# Reading a nanobody interface on a deazaflavin-dependent oxidoreductase

The starting design is a nanobody (VHH) that sits against the strands and adjoining loops of its target, a deazaflavin-dependent oxidoreductase of the nitroreductase family from Actinomycetes. All structures and outcomes here are model predictions, and none comes from an experiment.

Target sequence: MNLLQRAARLVNTVVSPLARSGRLGPMTEIGYVGRRSGREVRLPVAFLPEGDGGVIRVELPDRKTWWRNFTGEGAPLWVRVAGADRPGHGVAVRDGRQVRVDVRFG

Starting nanobody: DVQLVESGGGLVQPGGSLRLSCAASGFTSGIIVMSWFRQAPGKEREFIGAIYVRNGSTYYADSEKGRFTISRDNSKNTLYLQMNSLRPEDTAVYYCAARVLLRGLGGRIRKYWGQGTLVTVSS

The two are predicted to dock like this:
């Protein structure tokens, strides 16, 4: 990855509009099993806890495919919380041009 | 931890049906996902499908043609694979897998495999 690509990534993470206003949760890791492939996927996300679950905001959703695992009725996942994997259920929701994954633990 | 034991494999004629079982024992309350895979001679292991324990939803590989059905009996912690209209190319070792949340410091999801059960489809 060249220097310009690194700079662009840093600007995107730092300058995300309104992310600094508290809409961006702590960075953590999630995991899930692909609904069609059976492969385990793990990736970092911004997770905002709320009640019995939380919200993952999907950055650049049209460039990513992972959130499609959670469309329709959704699918199981686990979120790394306080040093432990916490299982839950995620449902992808499109809100305008944004996509979020709503997570309920348990 | 968790142990998985497959059963129900054997010799079956083309066009026949077979029901495989996978009995789970040990720390079964931590099981989140159970899956079926198979490996034919000389081929890579192939995903068949999975069932999510919490809500019973099932998912199948794109290559699956609707001849196989996954189900689970919660009271017995047993995963099933119903195979219909069997063909010689279905000959393989069939494996059960589970993803389990292990409790304790640094609790992690861990994958467990059964030893497999052989299915031979031949006239």
């Amino acid at each position: 990855m060249n220097l310009l690509q690194r700079a662009a990534r840093l600007v995107n993470t730092v300058v995300s509009p309104l992310a600094r206003s508290g809409r961006l949760g702590p960075m953590t890791e999630i995991g899930y099993v692909g609904r069609r492939s059976g492969r385990e996927v793990r990736l970092p996300v911004a997770f905002l806890p709320e009640g019995d679950g939380g919200v993952i905001r999907v950055e650049l959703p049209d460039r990513k495919t992972w959130w499609r695992n959670f469309t329709g009725e959704g699918a199981p996942l686990w979120v790394r919380v306080a040093g432990a994997d916490r299982p839950g259920h995620g449902v992808a929701v499109r809100d305008g041009r944004q996509v979020r994954v709503d997570v309920r633990f348990g | 931890d968790v142990q998985l034991v497959e059963s129900g494999g054997g010799l079956v004629q083309p066009g026949g049906s077979l029901r495989l079982s996978c009995a789970a024992s040990g720390f079964t309350s931590g099981i989140i996902v159970m899956s079926w895979f198979r490996q034919a001679p000389g081929k890579e292991r192939e995903f068949i499908g999975a069932i999510y324990v919490r809500n019973g939803s099932t998912y199948y590989a794109d290559s699956e043609k609707g001849r196989f059905t996954i189900s689970r009996d919660n009271s017995k912690n047993t995963l099933y694979l119903q195979m219909n209209s069997l063909r010689p190319e279905d000959t393989a070792v069939y494996y059960c897998a589970a993803r389990v949340l292990l409790r304790g410091l640094g609790g992690r999801i861990r994958k467990y495999w059964g030893q497999g059960t052989l299915v031979t489809v031949s006239s």

Numbering is sequential along each chain and follows no antibody scheme.

The binder's CDR3 loop lies across target Trp78, Arg80 and Asp85. In CDR1, Ile32 rests on target Pro87, while in CDR2, Tyr52 meets target Pro76 and Tyr59 meets target Arg35. From the framework, Phe47 covers target Arg36 to Gly38, and Asp62 forms a salt bridge with that arginine.

## The CDR loops around target Trp78

Trial 1. What does p.Arg99Ile/p.Ile109Leu/p.Lys111Leu, all in CDR3, do to the complex?

Prediction: It scores far below the starting design. Binder Arg99 originally packs against target Val33 and Trp78 and pairs with Glu40. Binder Ile109 contacts target Trp78 and Asp85, while Lys111 has no steady partner. The variant cannot be placed reliably, and no single edit can be blamed.

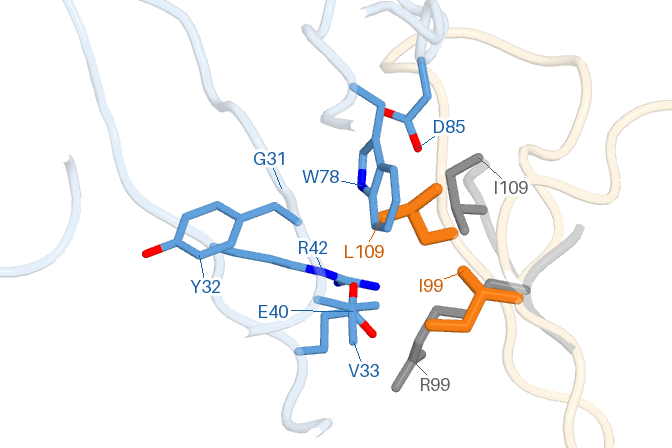
The p.Arg99Ile/p.Ile109Leu edits on the earlier pose, with old side chains gray, new ones orange and target residues, including Val33, Glu40 and Trp78, blue. The close-ups each come from a single predicted structure, whose polar contacts are dashed; only those that persist from model to model count as bonds in the text.

Trial 2. How does p.Ile32Thr/p.Ile109Met fare?

Prediction: Computed binding goes down from the start. Threonine puts a polar group where binder Ile32 meets target Pro87, and flexible methionine replaces a branched side chain on target Trp78. Either might loosen nonpolar packing, but there is no dependable pose to check.

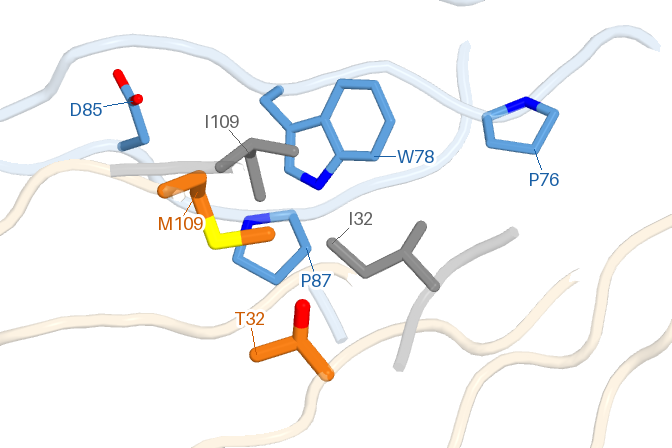
The p.Ile32Thr/p.Ile109Met edits beside target Trp78, Asp85 and Pro87.

Trial 3. What follows from p.Arg54Ser alone, in CDR2?

Prediction: It is predicted to destabilize the complex. Binder Arg54 sits near the like charge of target Arg104, but it also rests on target Gly106 and hydrogen-bonds to its backbone. The new pose is uncertain, though serine may be too short for contacts that outweigh the repulsion.

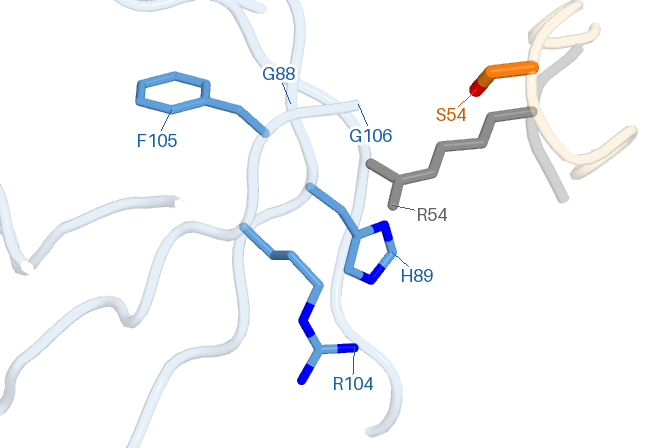
The p.Arg54Ser edit near target His89, Arg104 and Gly106.

Trial 4. Where does p.Tyr59Asp/p.Ile109Leu land?

Prediction: It scores far below the start. Binder Tyr59 lies against target Arg35 and hydrogen-bonds to the backbone of target Gly74. Aspartate could complement the arginine but lacks the ring and its reach, and leucine moves the branch point beside target Trp78. Without a reliable pose, both explanations remain guesses.

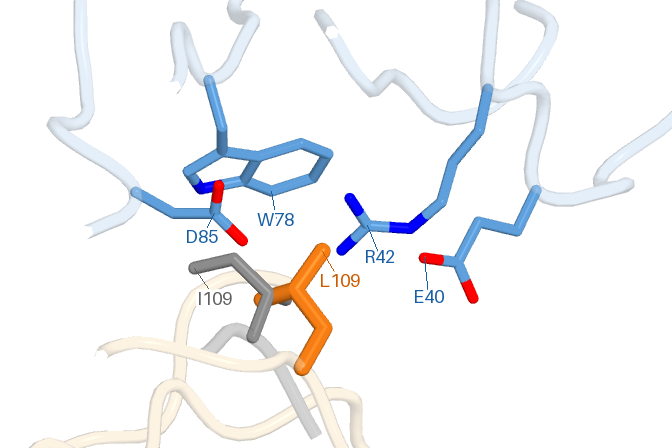
The p.Ile109Leu edit among target Arg42, Trp78 and Asp85.

Trial 5. What about p.Tyr59Lys/p.Ile109Val at the same positions?

Prediction: Predicted binding is weaker, so the start remains the running best. Lysine would bring positive charge toward target Arg35, and valine offers target Trp78 less surface. No clear placement emerges to tell these effects apart.

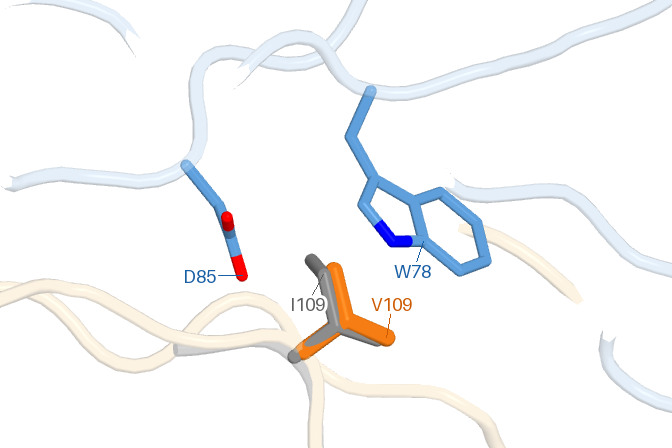
The p.Ile109Val edit on the earlier pose, with target Trp78 and Asp85.

Trial 6. What happens with p.Arg99Ile by itself?

Prediction: The modelled interface improves, and this becomes the running best. Binder Ile99 keeps the packing against target Val33 and Trp78 but gives up the salt bridge to Glu40. Binder Ile32 also loses touch with target Pro87. The patch seems to value a compact nonpolar side chain over the charge pair, and trial 1's loss evidently involves its other edits.

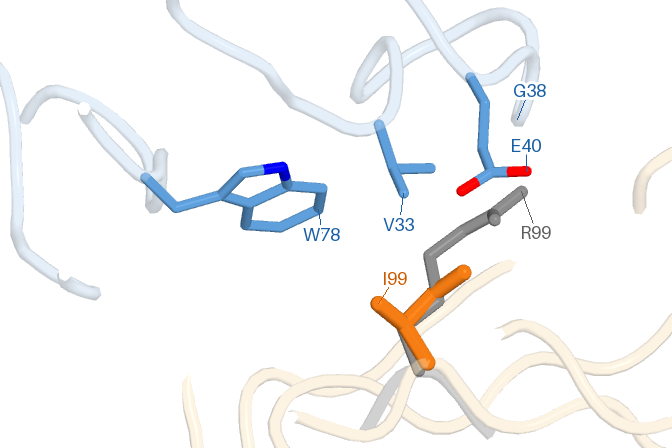
The p.Arg99Ile edit facing target Val33, Glu40 and Trp78.

Trial 7. Building on that design, what does p.Ile99Leu/p.Ile109Val/p.Lys111Leu do?

Prediction: Computed binding goes up, and all three edits carry forward. Binder Leu99 retains target Trp78 but leaves target Val33, which binder Leu111 now covers; the old lysine only grazed target Gly38 and Glu40. Binder Val109 still packs against target Trp78 and Asp85, and its backbone hydrogen-bonds to target Arg42 and Asp85.

The pose also shifts. Binder Ile32 regains target Pro87, binder Val33 reaches target Pro76, and binder Phe37 meets target Val33, while binder Phe47 leaves target Arg36 to Gly38. Broader nonpolar coverage may explain the gain, which belongs to the edits as a set.

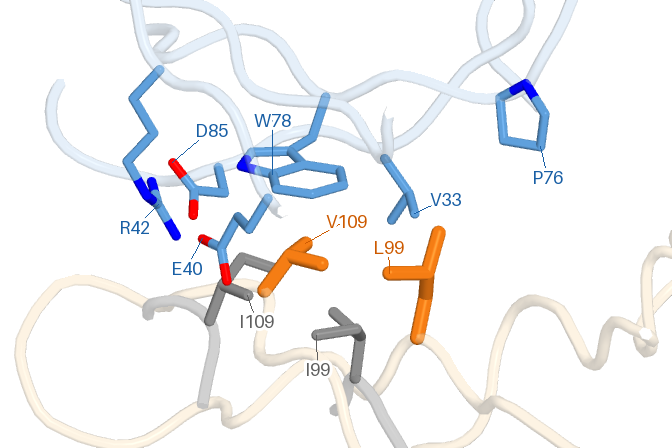
The p.Ile99Leu/p.Ile109Val edits with target Val33, Arg42, Trp78 and Asp85.

## CDR2 beside target His89

Trial 8. How does the shifted interface respond to p.Tyr52Leu/p.Tyr59Arg?

Prediction: The modelled interface deteriorates sharply. In the running best, binder Tyr52 lies against target Pro76 and His89 and hydrogen-bonds to the histidine, while binder Tyr59 contacts target Glu73 and His89. The variant finds no convincing pose. Losing both rings and their hydroxyls plausibly costs more than arginine could recover near the glutamate.

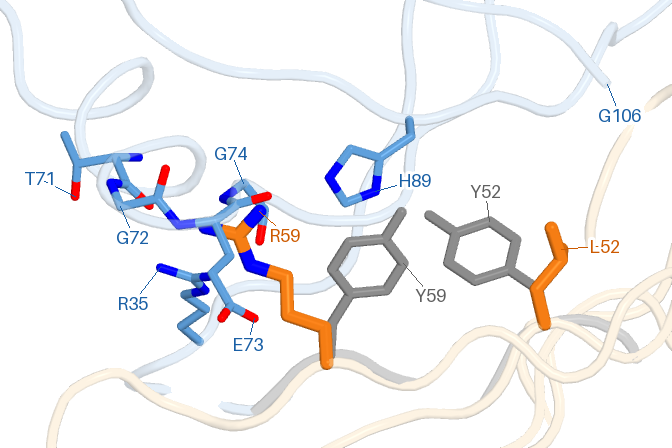
The p.Tyr52Leu/p.Tyr59Arg edits on the earlier pose, near target Glu73 and His89.

## CDR3 and the rim of the interface

Trial 9. What is the effect of p.Leu99Val/p.Arg108Tyr/p.Val109Leu?

Prediction: Predicted binding is much weaker. Replacing binder Arg108 removes a positive charge near target Arg42 and Arg80, which looks helpful in principle. However, both binder side chains on target Trp78 change too, with 99 shrinking and 109 growing. Their fit may suffer, although the pose is too uncertain to show it.

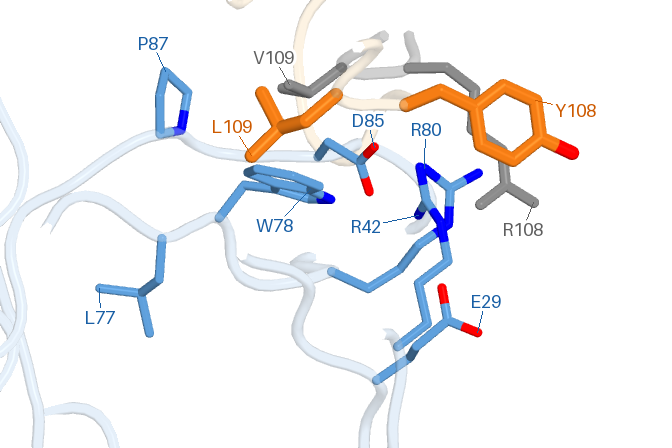
The p.Arg108Tyr/p.Val109Leu edits on the earlier pose, with target Arg42, Trp78 and Arg80.

Trial 10. Which way does p.Gly30Ser/p.Arg110Lys move the design?

Prediction: It scores above the running best and replaces it, so both edits stay. Neither binder position 30 in CDR1 nor 110 in CDR3 has a steady target contact before or after. The contacts do not explain this gain.

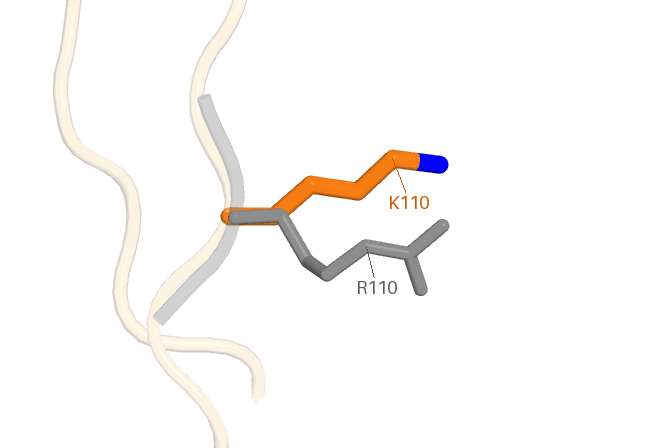
The p.Arg110Lys edit, with no target residue close enough to draw.

Trial 11. What comes of p.Gly107Arg/p.Leu111Tyr?

Prediction: Computed binding drops steeply. Binder Arg107 keeps glycine's backbone hydrogen bond with target Asp85 but loses the one to target Arg80. Binder Tyr111 still touches target Val33, as leucine does. The loop may need glycine's flexibility or be repelled by the target arginine, but tyrosine's bulk could also be responsible.

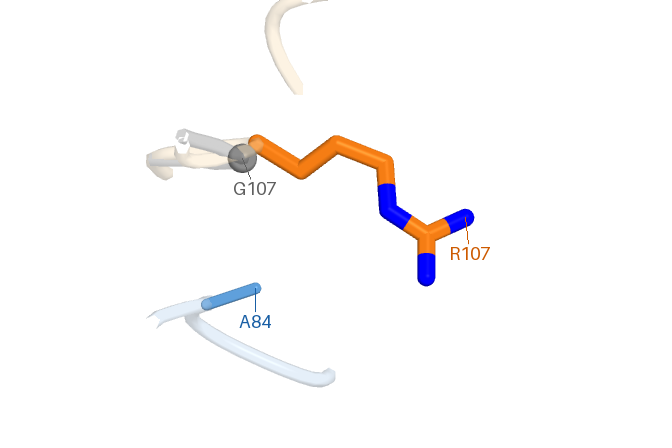
The p.Gly107Arg edit next to target Ala84.

Trial 12. How does p.Tyr59Phe/p.Gly106Pro/p.Leu111Tyr compare?

Prediction: The set is predicted to destabilize the complex greatly. The pose shifts, and binder residue 59, now without its hydroxyl, trades target Glu73 and His89 for target Val33 and Arg35. Binder Tyr111 leaves target Val33 to lie on Arg39 and hydrogen-bond to the Gly38 backbone. Binder Pro106, like the glycine before it, only brushes the target.

Binder Ile32, Val33 and Phe37 also lose the partners gained in trial 7. Other contacts form, but they apparently fail to compensate.

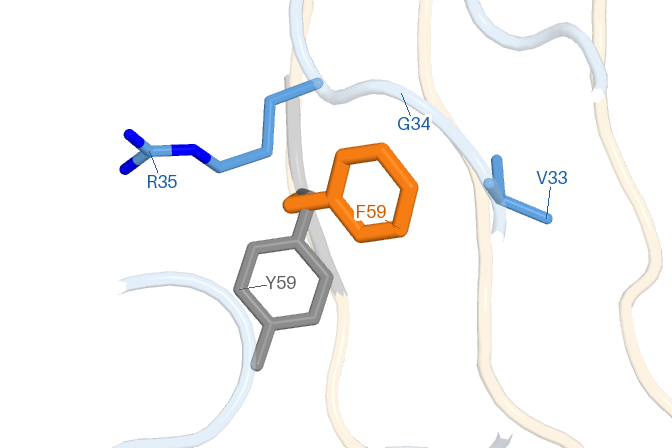
The p.Tyr59Phe edit near target Val33, Gly34 and Arg35, with the old binder laid onto the new pose.

## The surface around target Pro76 and Trp78

Trial 13. What does p.Ile32Val/p.Val33Tyr do in CDR1?

Prediction: Predicted binding is about the same, and the running best stays. Binder Val32 keeps target Pro87, and binder Tyr33 keeps target Pro76. Binder Ala50 and Tyr52 add packing against target Pro76 and Gly88, respectively, so extra contacts need not mean a better design.

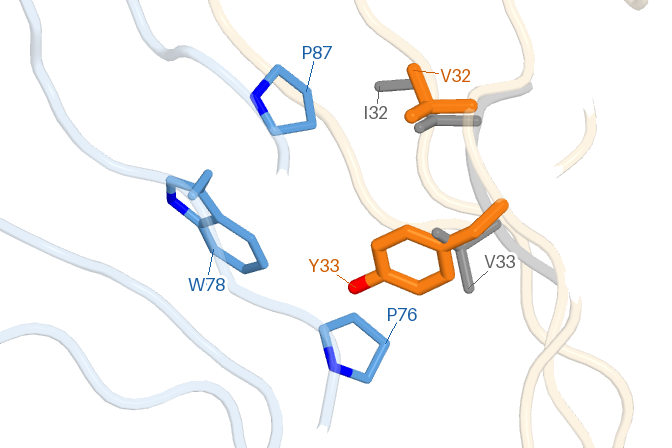
The p.Ile32Val/p.Val33Tyr edits over target Pro76, Trp78 and Pro87.

Trial 14. How do the larger side chains of p.Leu99Phe/p.Val109Leu fare?

Prediction: The variant scores far below the running best. Binder Leu99 and Val109 both already touch target Trp78, so enlarging them may crowd the ring and disturb the backbone hydrogen bonds from 109 to target Arg42 and Asp85. No trustworthy pose is available to confirm this.

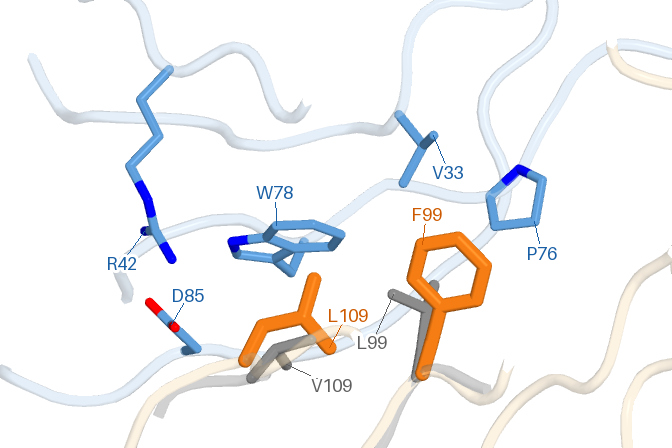
The p.Leu99Phe/p.Val109Leu edits on the earlier pose, around target Arg42, Trp78 and Asp85.

Trial 15. What happens with p.Leu99Ile alone?

Prediction: Computed binding goes down by a large margin. Both isomers contact target Trp78, but binder Arg45 in the framework loses its backbone hydrogen bond with target Ser37. Isoleucine branches nearer the backbone and may alter how the nanobody sits. It beats arginine in trial 6, yet in this later setting leucine is strongly preferred.

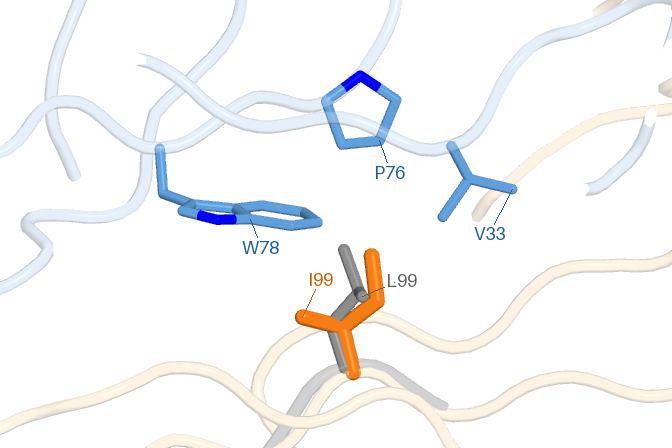
The p.Leu99Ile edit beside target Val33, Pro76 and Trp78.

Trial 16. What results from p.Tyr52Asn/p.Tyr59Asn/p.Gly106Val?

Prediction: The modelled interface deteriorates badly. The binder's two tyrosines cover target Glu73, Pro76 and His89, and Tyr52 hydrogen-bonds to target His89 and the Gly88 backbone. Asparagine probably cannot match that reach, and valine may constrain CDR3 where binder Gly106 skims target Arg80 and Gly83 to Asp85. The variant's placement is unresolved.

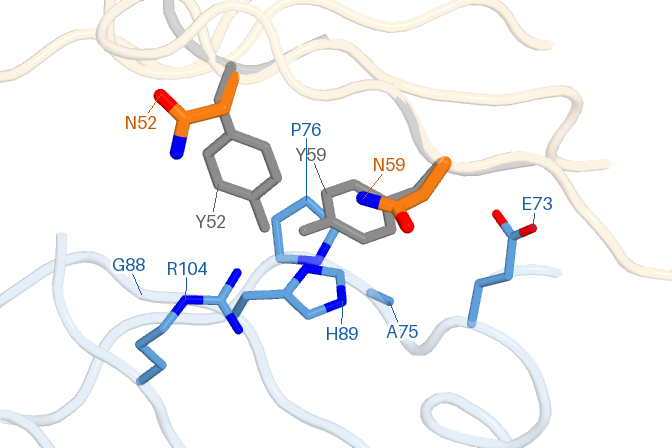
The p.Tyr52Asn/p.Tyr59Asn edits on the earlier pose, with target Glu73, Pro76, Gly88 and His89.

## The whole interface

The best design overall comes from trial 10 and carries p.Gly30Ser/p.Arg99Leu/p.Ile109Val/p.Arg110Lys/p.Lys111Leu. It scores far above the start, and its interface is predicted with moderate confidence.

Final nanobody: DVQLVESGGGLVQPGGSLRLSCAASGFTSSIIVMSWFRQAPGKEREFIGAIYVRNGSTYYADSEKGRFTISRDNSKNTLYLQMNSLRPEDTAVYYCAALVLLRGLGGRVKLYWGQGTLVTVSS

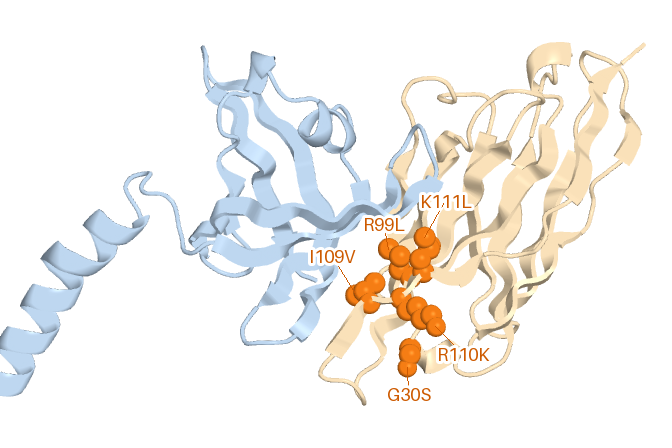
The final complex, with the target pale blue, the binder pale orange and side chains that differ from the start as orange spheres.

The predictions favor closely fitted aliphatic side chains in CDR3: Leu99 and Val109 on target Trp78, and Leu111 on target Val33. Among these, only position 99 is tested alone. Around them, the favored design keeps backbone hydrogen bonds from binder Gly107 and Val109 to target Asp85, the rings of binder Tyr52 and Tyr59 beside target His89, and the long Arg54 reaching target Gly106. Binder positions 32 and 33 cover the target's Pro87 and Pro76 and appear to tolerate some change in size, while framework Glu44, Arg45 and Phe47 hold the target's Arg35 to Arg39 stretch.

The predictions disfavor serine at binder position 54 and, in the final setting, isoleucine at 99. Replacing Tyr52 or Tyr59, or introducing Arg107, Leu109 or Tyr111 into the binder, also looks worth avoiding, though each of these appears only alongside other edits.